# Designing a minibinder against the acetylase RimI

How does a small protein grip a surface that is greasy in the middle and charged around the edges? That was the problem posed by ribosomal protein S18 acetylase RimI from Eubacteriales, where methionine, phenylalanine and leucine side chains lay among acids, bases and polar loops. Every structure and outcome here was computed, with nothing measured in the lab.

The target: MKIKEQQYTLPTGEIVTIKSAGPEDAEKVKLLRETTARETHFMAREPEDGQMNIDRLTEGLKMFEESDKSFMVNAYFGDELVGDLGVALLRPHIKYLHRAYLGMSILQKYTGMGLGSAMMKIALEQARANGFEQVELGVFSDNERAQALYKKFGFKEYGKQPRAFKLQDGTYRDEIIMVNIFE

The 68-residue starting binder: MDDFVEVRFFDPDLFFSLYIGRRDGRYYLYPSLSRDYIYRFPPNISEDEARRLAQYYYDNGLLSKLRR

A model of the two together, with the target as the first chain:
Amino acid sequence: MKIKEQQYTLPTGEIVTIKSAGPEDAEKVKLLRETTARETHFMAREPEDGQMNIDRLTEGLKMFEESDKSFMVNAYFGDELVGDLGVALLRPHIKYLHRAYLGMSILQKYTGMGLGSAMMKIALEQARANGFEQVELGVFSDNERAQALYKKFGFKEYGKQPRAFKLQDGTYRDEIIMVNIFE
Amino acid sequence: MDDFVEVRFFDPDLFFSLYIGRRDGRYYLYPSLSRDYIYRFPPNISEDEARRLAQYYYDNGLLSKLRR
Repeated sequence: MKIKEQQYTLPTGEIVTIKSAGPEDAEKVKLLRETTARETHFMAREPEDGQMNIDRLTEGLKMFEESDKSFMVNAYFGDELVGDLGVALLRPHIKYLHRAYLGMSILQKYTGMGLGSAMMKIALEQARANGFEQVELGVFSDNERAQALYKKFGFKEYGKQPRAFKLQDGTYRDEIIMVNIFE
Repeated sequence: MDDFVEVRFFDPDLFFSLYIGRRDGRYYLYPSLSRDYIYRFPPNISEDEARRLAQYYYDNGLLSKLRR
């Protein structure tokens, strides 16, 4: 589904439009996700994983748009996509229909400006409205900024996958598994 | 559709999987994102044929051709 279009004013006074990306935005989503993969090690993708497949990305965005429960929360500055958040139904099986997974990324130059908090607030409000009862995510154990954001919004650690990520320098990071169970 | 067969086309970039479900003697392709199908396979194909077809279209970047 598509969320209601909203605006967020950055501390600089610049206005960001928050809305759902569609299949027509596939090239912009590709650019954002490939850029964030170069900016940090906190993303699943490395640049060496190659280019994202545009057909799969386009069809995936169409699947989000056509879903009754799953949605995208995307931040645009002008025509540039600067923030990306997905809330995905975990599984289509009846026992799972109350559960969602959340992933997000923001261009480095737009971090620390409250944009992540604005996107998260919209995402959790919409997830409740869609009938989700809980949202889960994974986060790198050394991503302290992201963990602090998630804790602020009521996510709690319930698990850890040891050595979940092997970095190119041969070192490992754990994945912290967090859930927000709505009250 | 309680009898989903998980055909793992998990896309780590998009956090969705594709499933083949059986309903009324027909096979359907489902994303994890929804209970709505994205493709209804032709009648009289096997589950293995449906899985191989879906795998081919996913691997070759041809999912759009399933959704005409």

Each variant was built on, and compared with, the best design up to that point, the working design. Changed residues are always the binder's.

## Tyr19 to Ser, Ser32 to Leu, Leu63 to Lys

Tyr19 rested on the target's Pro92 and His93, Ser32 grazed that loop, and Leu63 lay against target Glu59, its backbone bonded to Asp55. The variant ranked far worse. No reliable pose emerged, so we cannot assign blame.

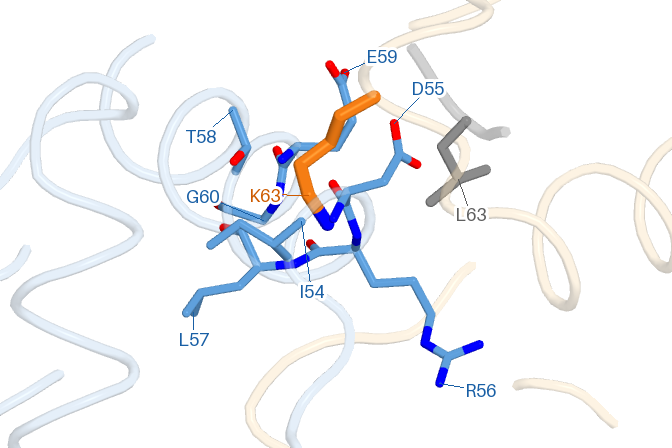
Leu63 to Lys, overlaid on the earlier pose near target Asp55 and Glu59, with the old side chain gray, the new orange and target residues blue. Throughout, dashed lines are the polar contacts of just the one model drawn; the text follows the consensus of the predictions, so the two can differ.

## Phe16 to Ile, Leu33 to Asn, Arg35 to Thr

Phe16 covered the target's Gly60 and Met63, while Leu33 nestled among its Met63, Phe64, Ser70 and Ala88. Arg35 touched target Leu97 and hydrogen-bonded to the Pro92 backbone. Together, the changes were predicted to be tolerated, without gain, and were not kept. Ile16 reached target Phe64 and Thr35 bonded to Asp68, but Asn33 gave up leucine's hydrophobic contacts, so gains and losses may have cancelled.

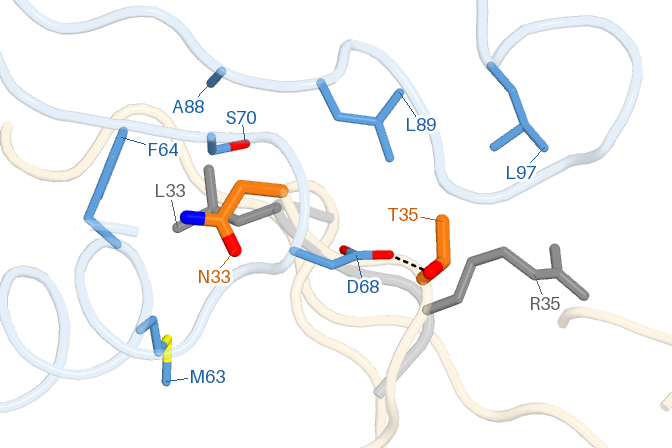
Leu33 to Asn and Arg35 to Thr, with target Met63, Phe64, Asp68 and Ser70.

## Leu14 to Arg, Asp59 to Gly, Arg67 to Lys

Leu14 leaned on the target's Arg56 and Leu57, Asp59 brushed Arg56, and Arg67 formed salt bridges with target Glu59 and Glu66. This variant was predicted to bind worse. Its pose was uncertain, though arginine plausibly fitted poorly beside a leucine and another arginine.

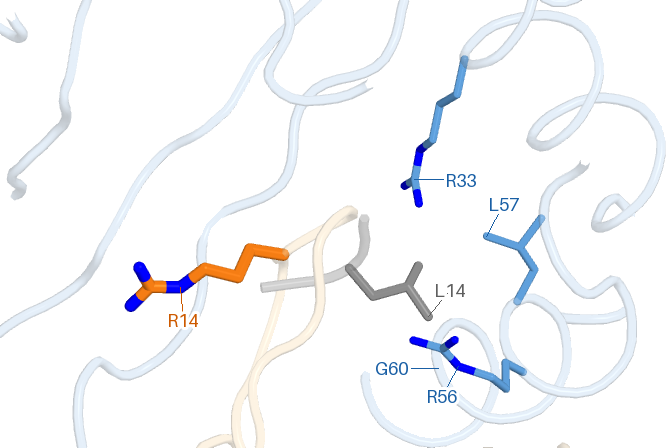
Leu14 to Arg, near target Arg33, Arg56 and Leu57.

## Leu33 to Asn

Besides its hydrophobic contacts, Leu33 bonded through its backbone to the target's Ser67 and Ser70. Alone, the change ranked worse. No dependable pose was found; in this setting, asparagine apparently could not repay the lost packing.

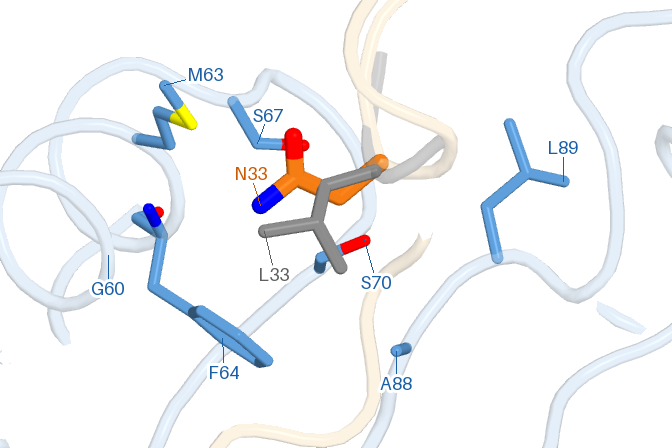
Leu33 to Asn, among target Met63, Phe64, Ser70 and Ala88.

## Phe4 to Asn, Asp13 to Lys, Leu63 to His

Phe4 sat on the target's Pro92 and His93, Asp13 paired with its Arg45, and Leu63 touched its Glu59. The model predicted much weaker binding. With no trustworthy pose, one suspect among the three was the charge reversal facing Arg45.

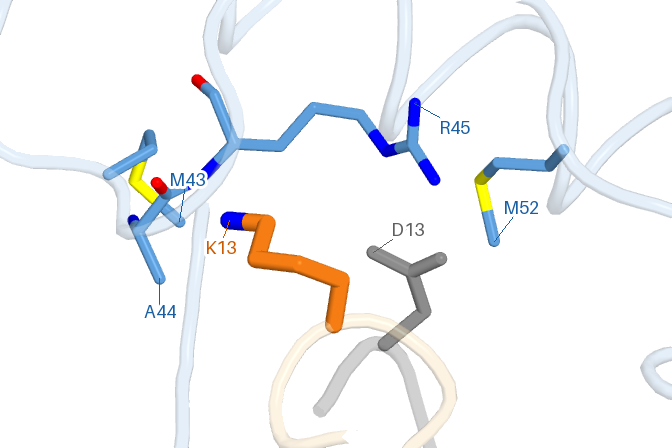
Asp13 to Lys, overlaid on the earlier pose near target Arg45 and Met52.

## Tyr19 to Met

Tyr19 lay across the target's Pro92 and His93. The ranking hardly moved, and tyrosine stayed. Methionine held only the proline, suggesting that the histidine contact mattered little.

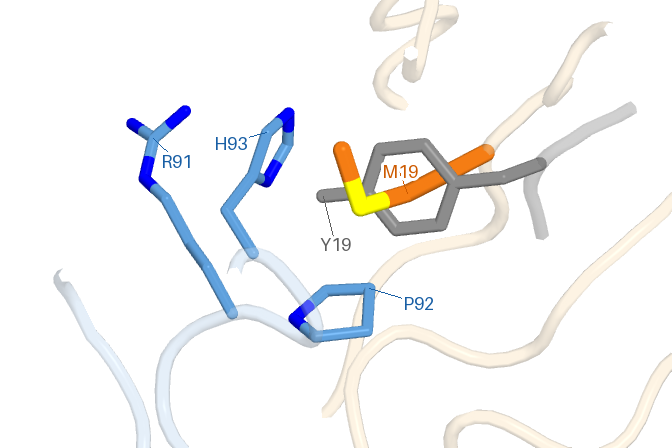
Tyr19 to Met, beside target Arg91, Pro92 and His93.

## Asp11 to Tyr, Phe16 to Ile, Arg35 to Thr

Asp11 had no lasting target contact. Phe16 met the target's Gly60 and Met63, and Arg35 its Pro92 and Leu97. This combination was predicted to stabilize the complex and became the working design.

Tyr11 lay against the target's Arg56 and Glu59 and hydrogen-bonded to the glutamate, a natural job for a ring carrying a hydroxyl. Ile16 added target Phe64, while Thr35 and its neighbor Ser34 bonded to target Asp68. Binder residues 62 to 64 lost their bonds to target Asp55. Any of the changes could have contributed to the gain.

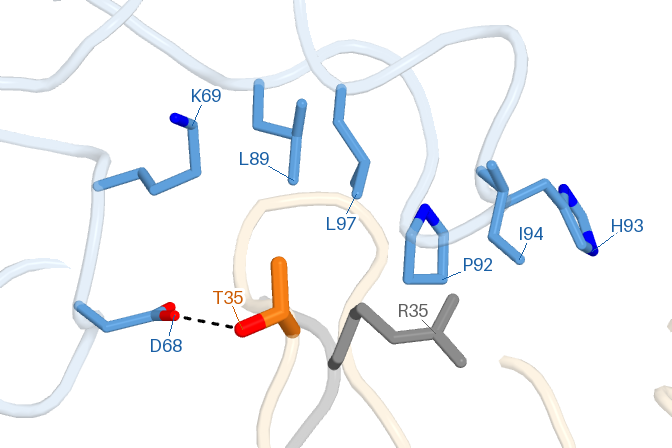
Arg35 to Thr, with target Asp68, Pro92 and Leu97.

## Leu14 to Phe, Phe15 to His, Leu33 to Asn

Leu14 now touched the target's Leu57 and Gly60, Phe15 its Tyr101, and Leu33 its Met63, Phe64 and Ser70. The variant was predicted to bind more tightly, and all three changes were carried forward.

Phe14 extended to target Leu61 and Phe64, probably exploiting the room over side-chain-free Gly60. His15 stayed on Tyr101. Asn33, unhelpful earlier, now hydrogen-bonded to the target's Met63 backbone, so its value may have depended on its surroundings.

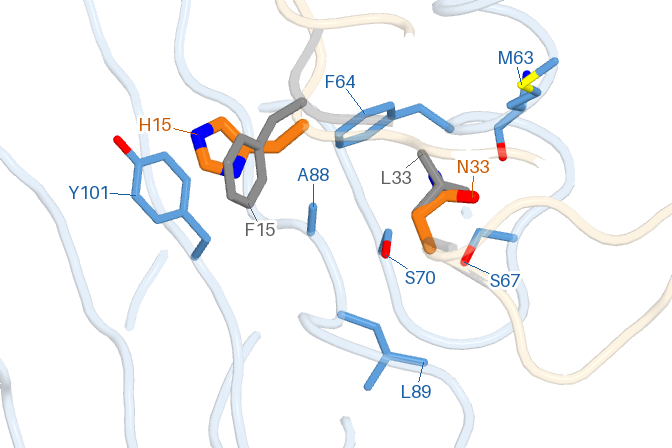
Leu33 to Asn and Phe15 to His, with target Met63, Ser67, Ser70 and Tyr101.

## Phe14 to Trp, Asn33 to Met, Ser34 to Ala

Phe14 lay along the target's helix, Asn33 bonded to its Met63 backbone, and Ser34 to its Asp68. The set ranked worse. Trp14 and Met33 both touched more of the target, but the two side-chain bonds disappeared, as did the contact between His15 and target Tyr101. Extra packing apparently did not compensate.

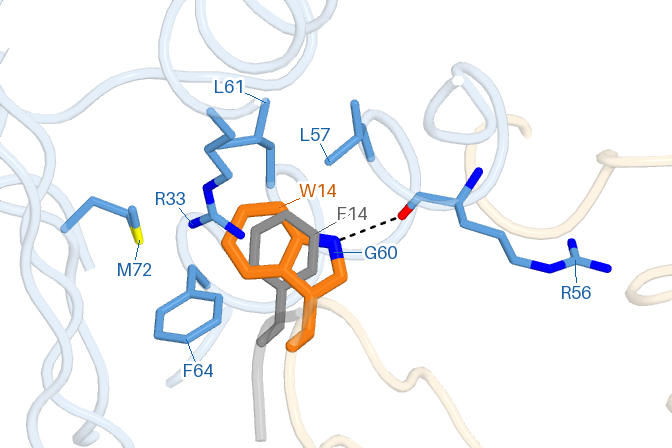
Phe14 to Trp, among target Arg33, Leu57, Leu61, Phe64 and Met72.

## Asn33 to Thr

Asn33 held the target's Met63 backbone with its side chain, and Ser67 and Ser70 with its main chain. Threonine was predicted to bind more weakly. It kept the serine bonds and touched target Phe64 but missed the Met63 backbone, perhaps because it was too short.

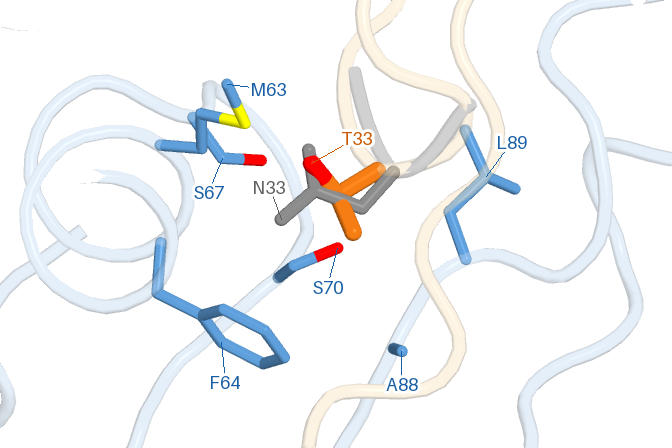
Asn33 to Thr, with target Met63, Phe64, Ser67 and Ser70.

## Phe14 to Leu, His15 to Phe, Tyr19 to Phe

Phe14 spanned the target's helix from Leu57 to Phe64, His15 met its Tyr101, and Tyr19 its Pro92. These changes were predicted to be damaging. Both new phenylalanines kept their predecessors' partners, but Leu14 fell short of target Leu61, and Asn33 lost its bond to Met63. Either loss could have mattered.

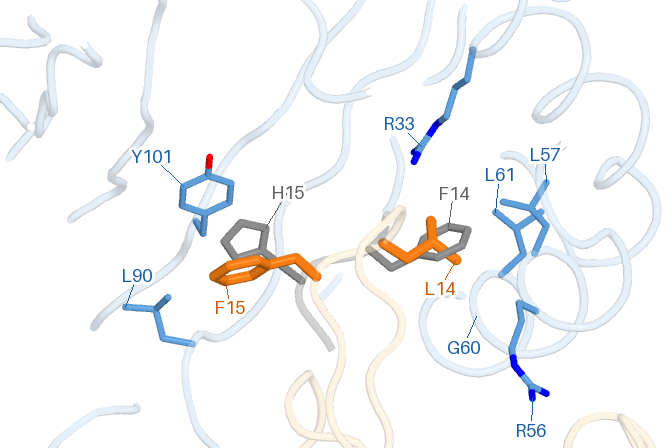
Phe14 to Leu and His15 to Phe, with target Leu57, Gly60, Leu61 and Tyr101.

## Asn33 to Leu

Here Asn33, still bonded to the target's Met63 backbone, reverted to the starting residue. The predicted effect was to destabilize the complex. Leucine regained target Met63, Phe64 and Ala88 as packing partners but could offer no side-chain hydrogen bond. Notice the reversal: leucine was preferred in the starting design and asparagine here, probably because this setting let the amide find its partner.

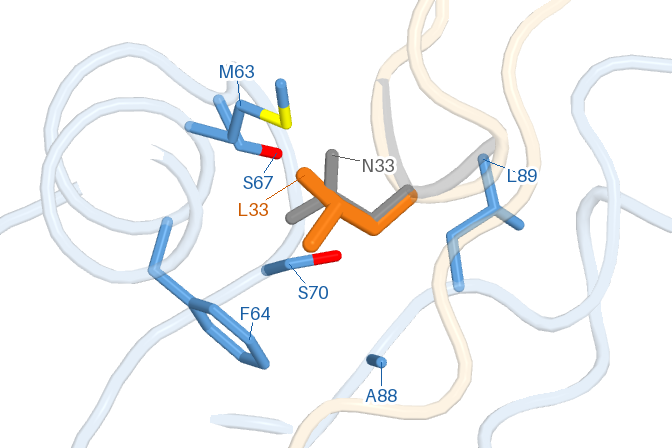
Asn33 to Leu, among target Met63, Phe64, Ser70 and Ala88.

## Ile16 to Leu, Tyr58 to Leu, Ser64 to Ala

Ile16 touched the target's Met63 and Phe64, Tyr58 held its Arg56, and Ser64 met its Glu59 and the backbone-bonding partner Lys62. The variant was predicted to bind far worse. Leu16 lost target Met63, Leu58 and Ala64 only skimmed the surface, and Asn33 lost its Met63 bond. The grip seemed to loosen all along the helix.

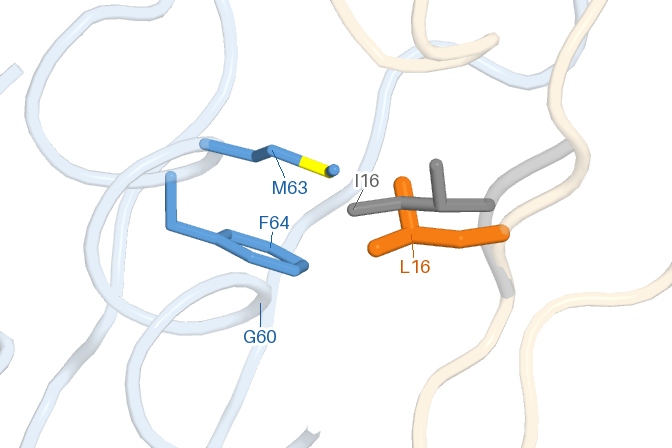
Ile16 to Leu, against target Gly60, Met63 and Phe64.

## His15 to Ala, Thr35 to Asn, Gly61 to Thr

His15 rested on the target's Tyr101, Thr35 bonded to its Asp68, and Gly61 grazed its helix. The ranking fell sharply. Thr61 gained target Asp55 and Arg56, but Ala15 held nothing, and neither Asn35 nor Ser34 bonded to Asp68. Asn33 also let go of the Met63 backbone. Several anchors failing together likely explained the drop.

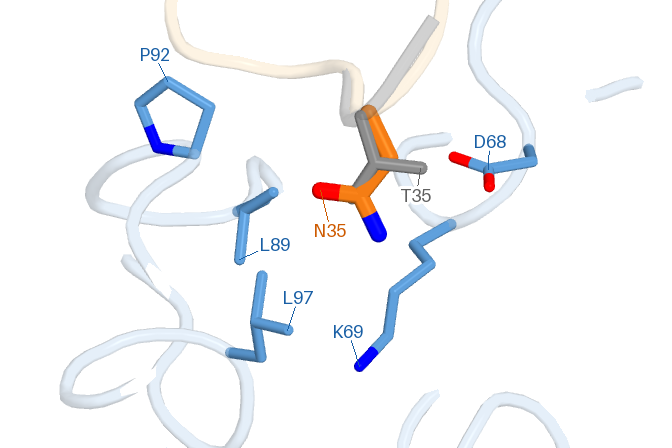
Thr35 to Asn, near target Asp68, Pro92 and Leu97.

## Leu18 to Val

Leu18, on a binder strand, touched the target's Met63. Valine was predicted to be advantageous and entered the working design. It kept the same partner, so the contacts did not explain the gain, although beta-branched residues generally suit strands.

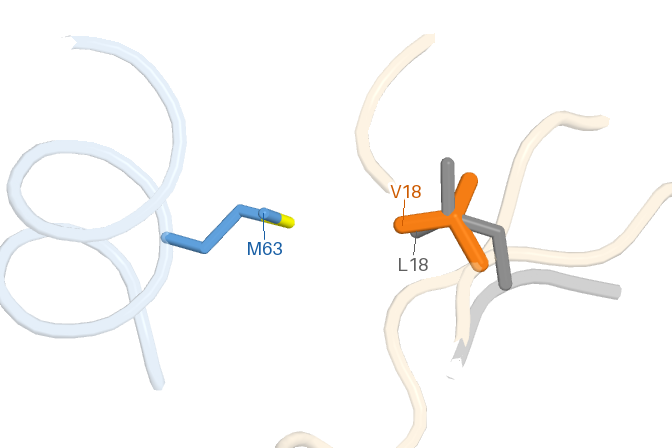
Leu18 to Val, beside target Met63.

## Tyr11 to Val, Ser64 to Met, Leu66 to Phe

Tyr11 lay across the target's Arg56, Glu59 and Met63, while Ser64 and Leu66 bonded through their backbones to its Lys62. Predicted binding was much worse. No credible pose remained, leaving the loss of tyrosine's ring and hydroxyl as one possible cause.

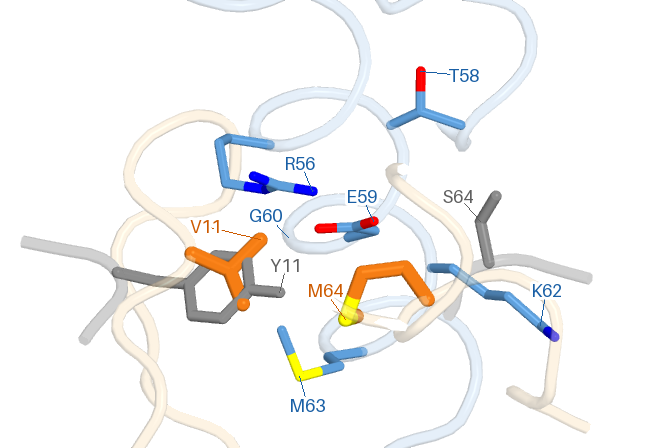
Ser64 to Met and Tyr11 to Val, overlaid on the earlier pose near target Arg56, Glu59, Lys62 and Met63.

## The final design and what this target wants

The best design overall: MDDFVEVRFFYPDFHISVYIGRRDGRYYLYPSNSTDYIYRFPPNISEDEARRLAQYYYDNGLLSKLRR

It carried Tyr11, Phe14, His15, Ile16, Val18, Asn33 and Thr35, and ranked far better than the start, with a confidently predicted interface.

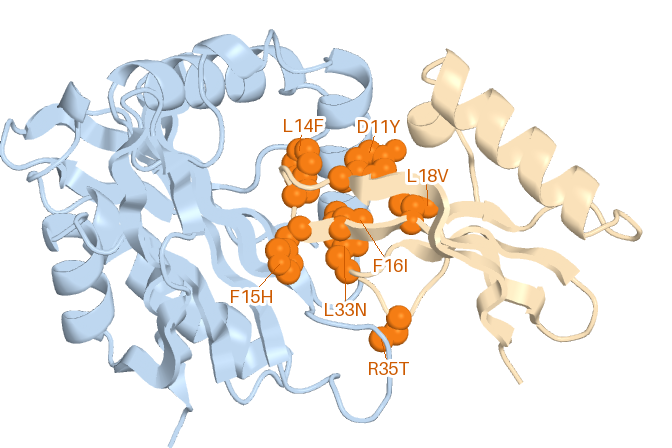
The final complex, target pale blue and binder pale orange, with changed side chains as orange spheres.

The predictions favored a hydrophobic center on the target's helix: binder Phe14 over Leu57, Gly60, Leu61 and Phe64, with compact, branched residues at binder positions 16 and 18 against Met63. Around it, they favored well-placed polar groups. Binder Tyr11 bonded to target Glu59, Asp13 paired with Arg45, and hydroxyls at binder positions 34 and 35 held Asp68. With these surroundings in place, binder position 33 preferred an amide that reached the Met63 backbone. Binder rings at 15 and 58 met target Tyr101 and Arg56, while position 19 tolerated methionine.

The predictions argued against positive charge at binder positions 13 and 14, against shrinking the rings at 11, 15 and 58, and against trading hydrogen bonds for bulk. Most of those warnings came from combined changes, so they remain inferences. The single changes at position 33 offered the clearest lesson: the favored side chain depended on the rest of the design.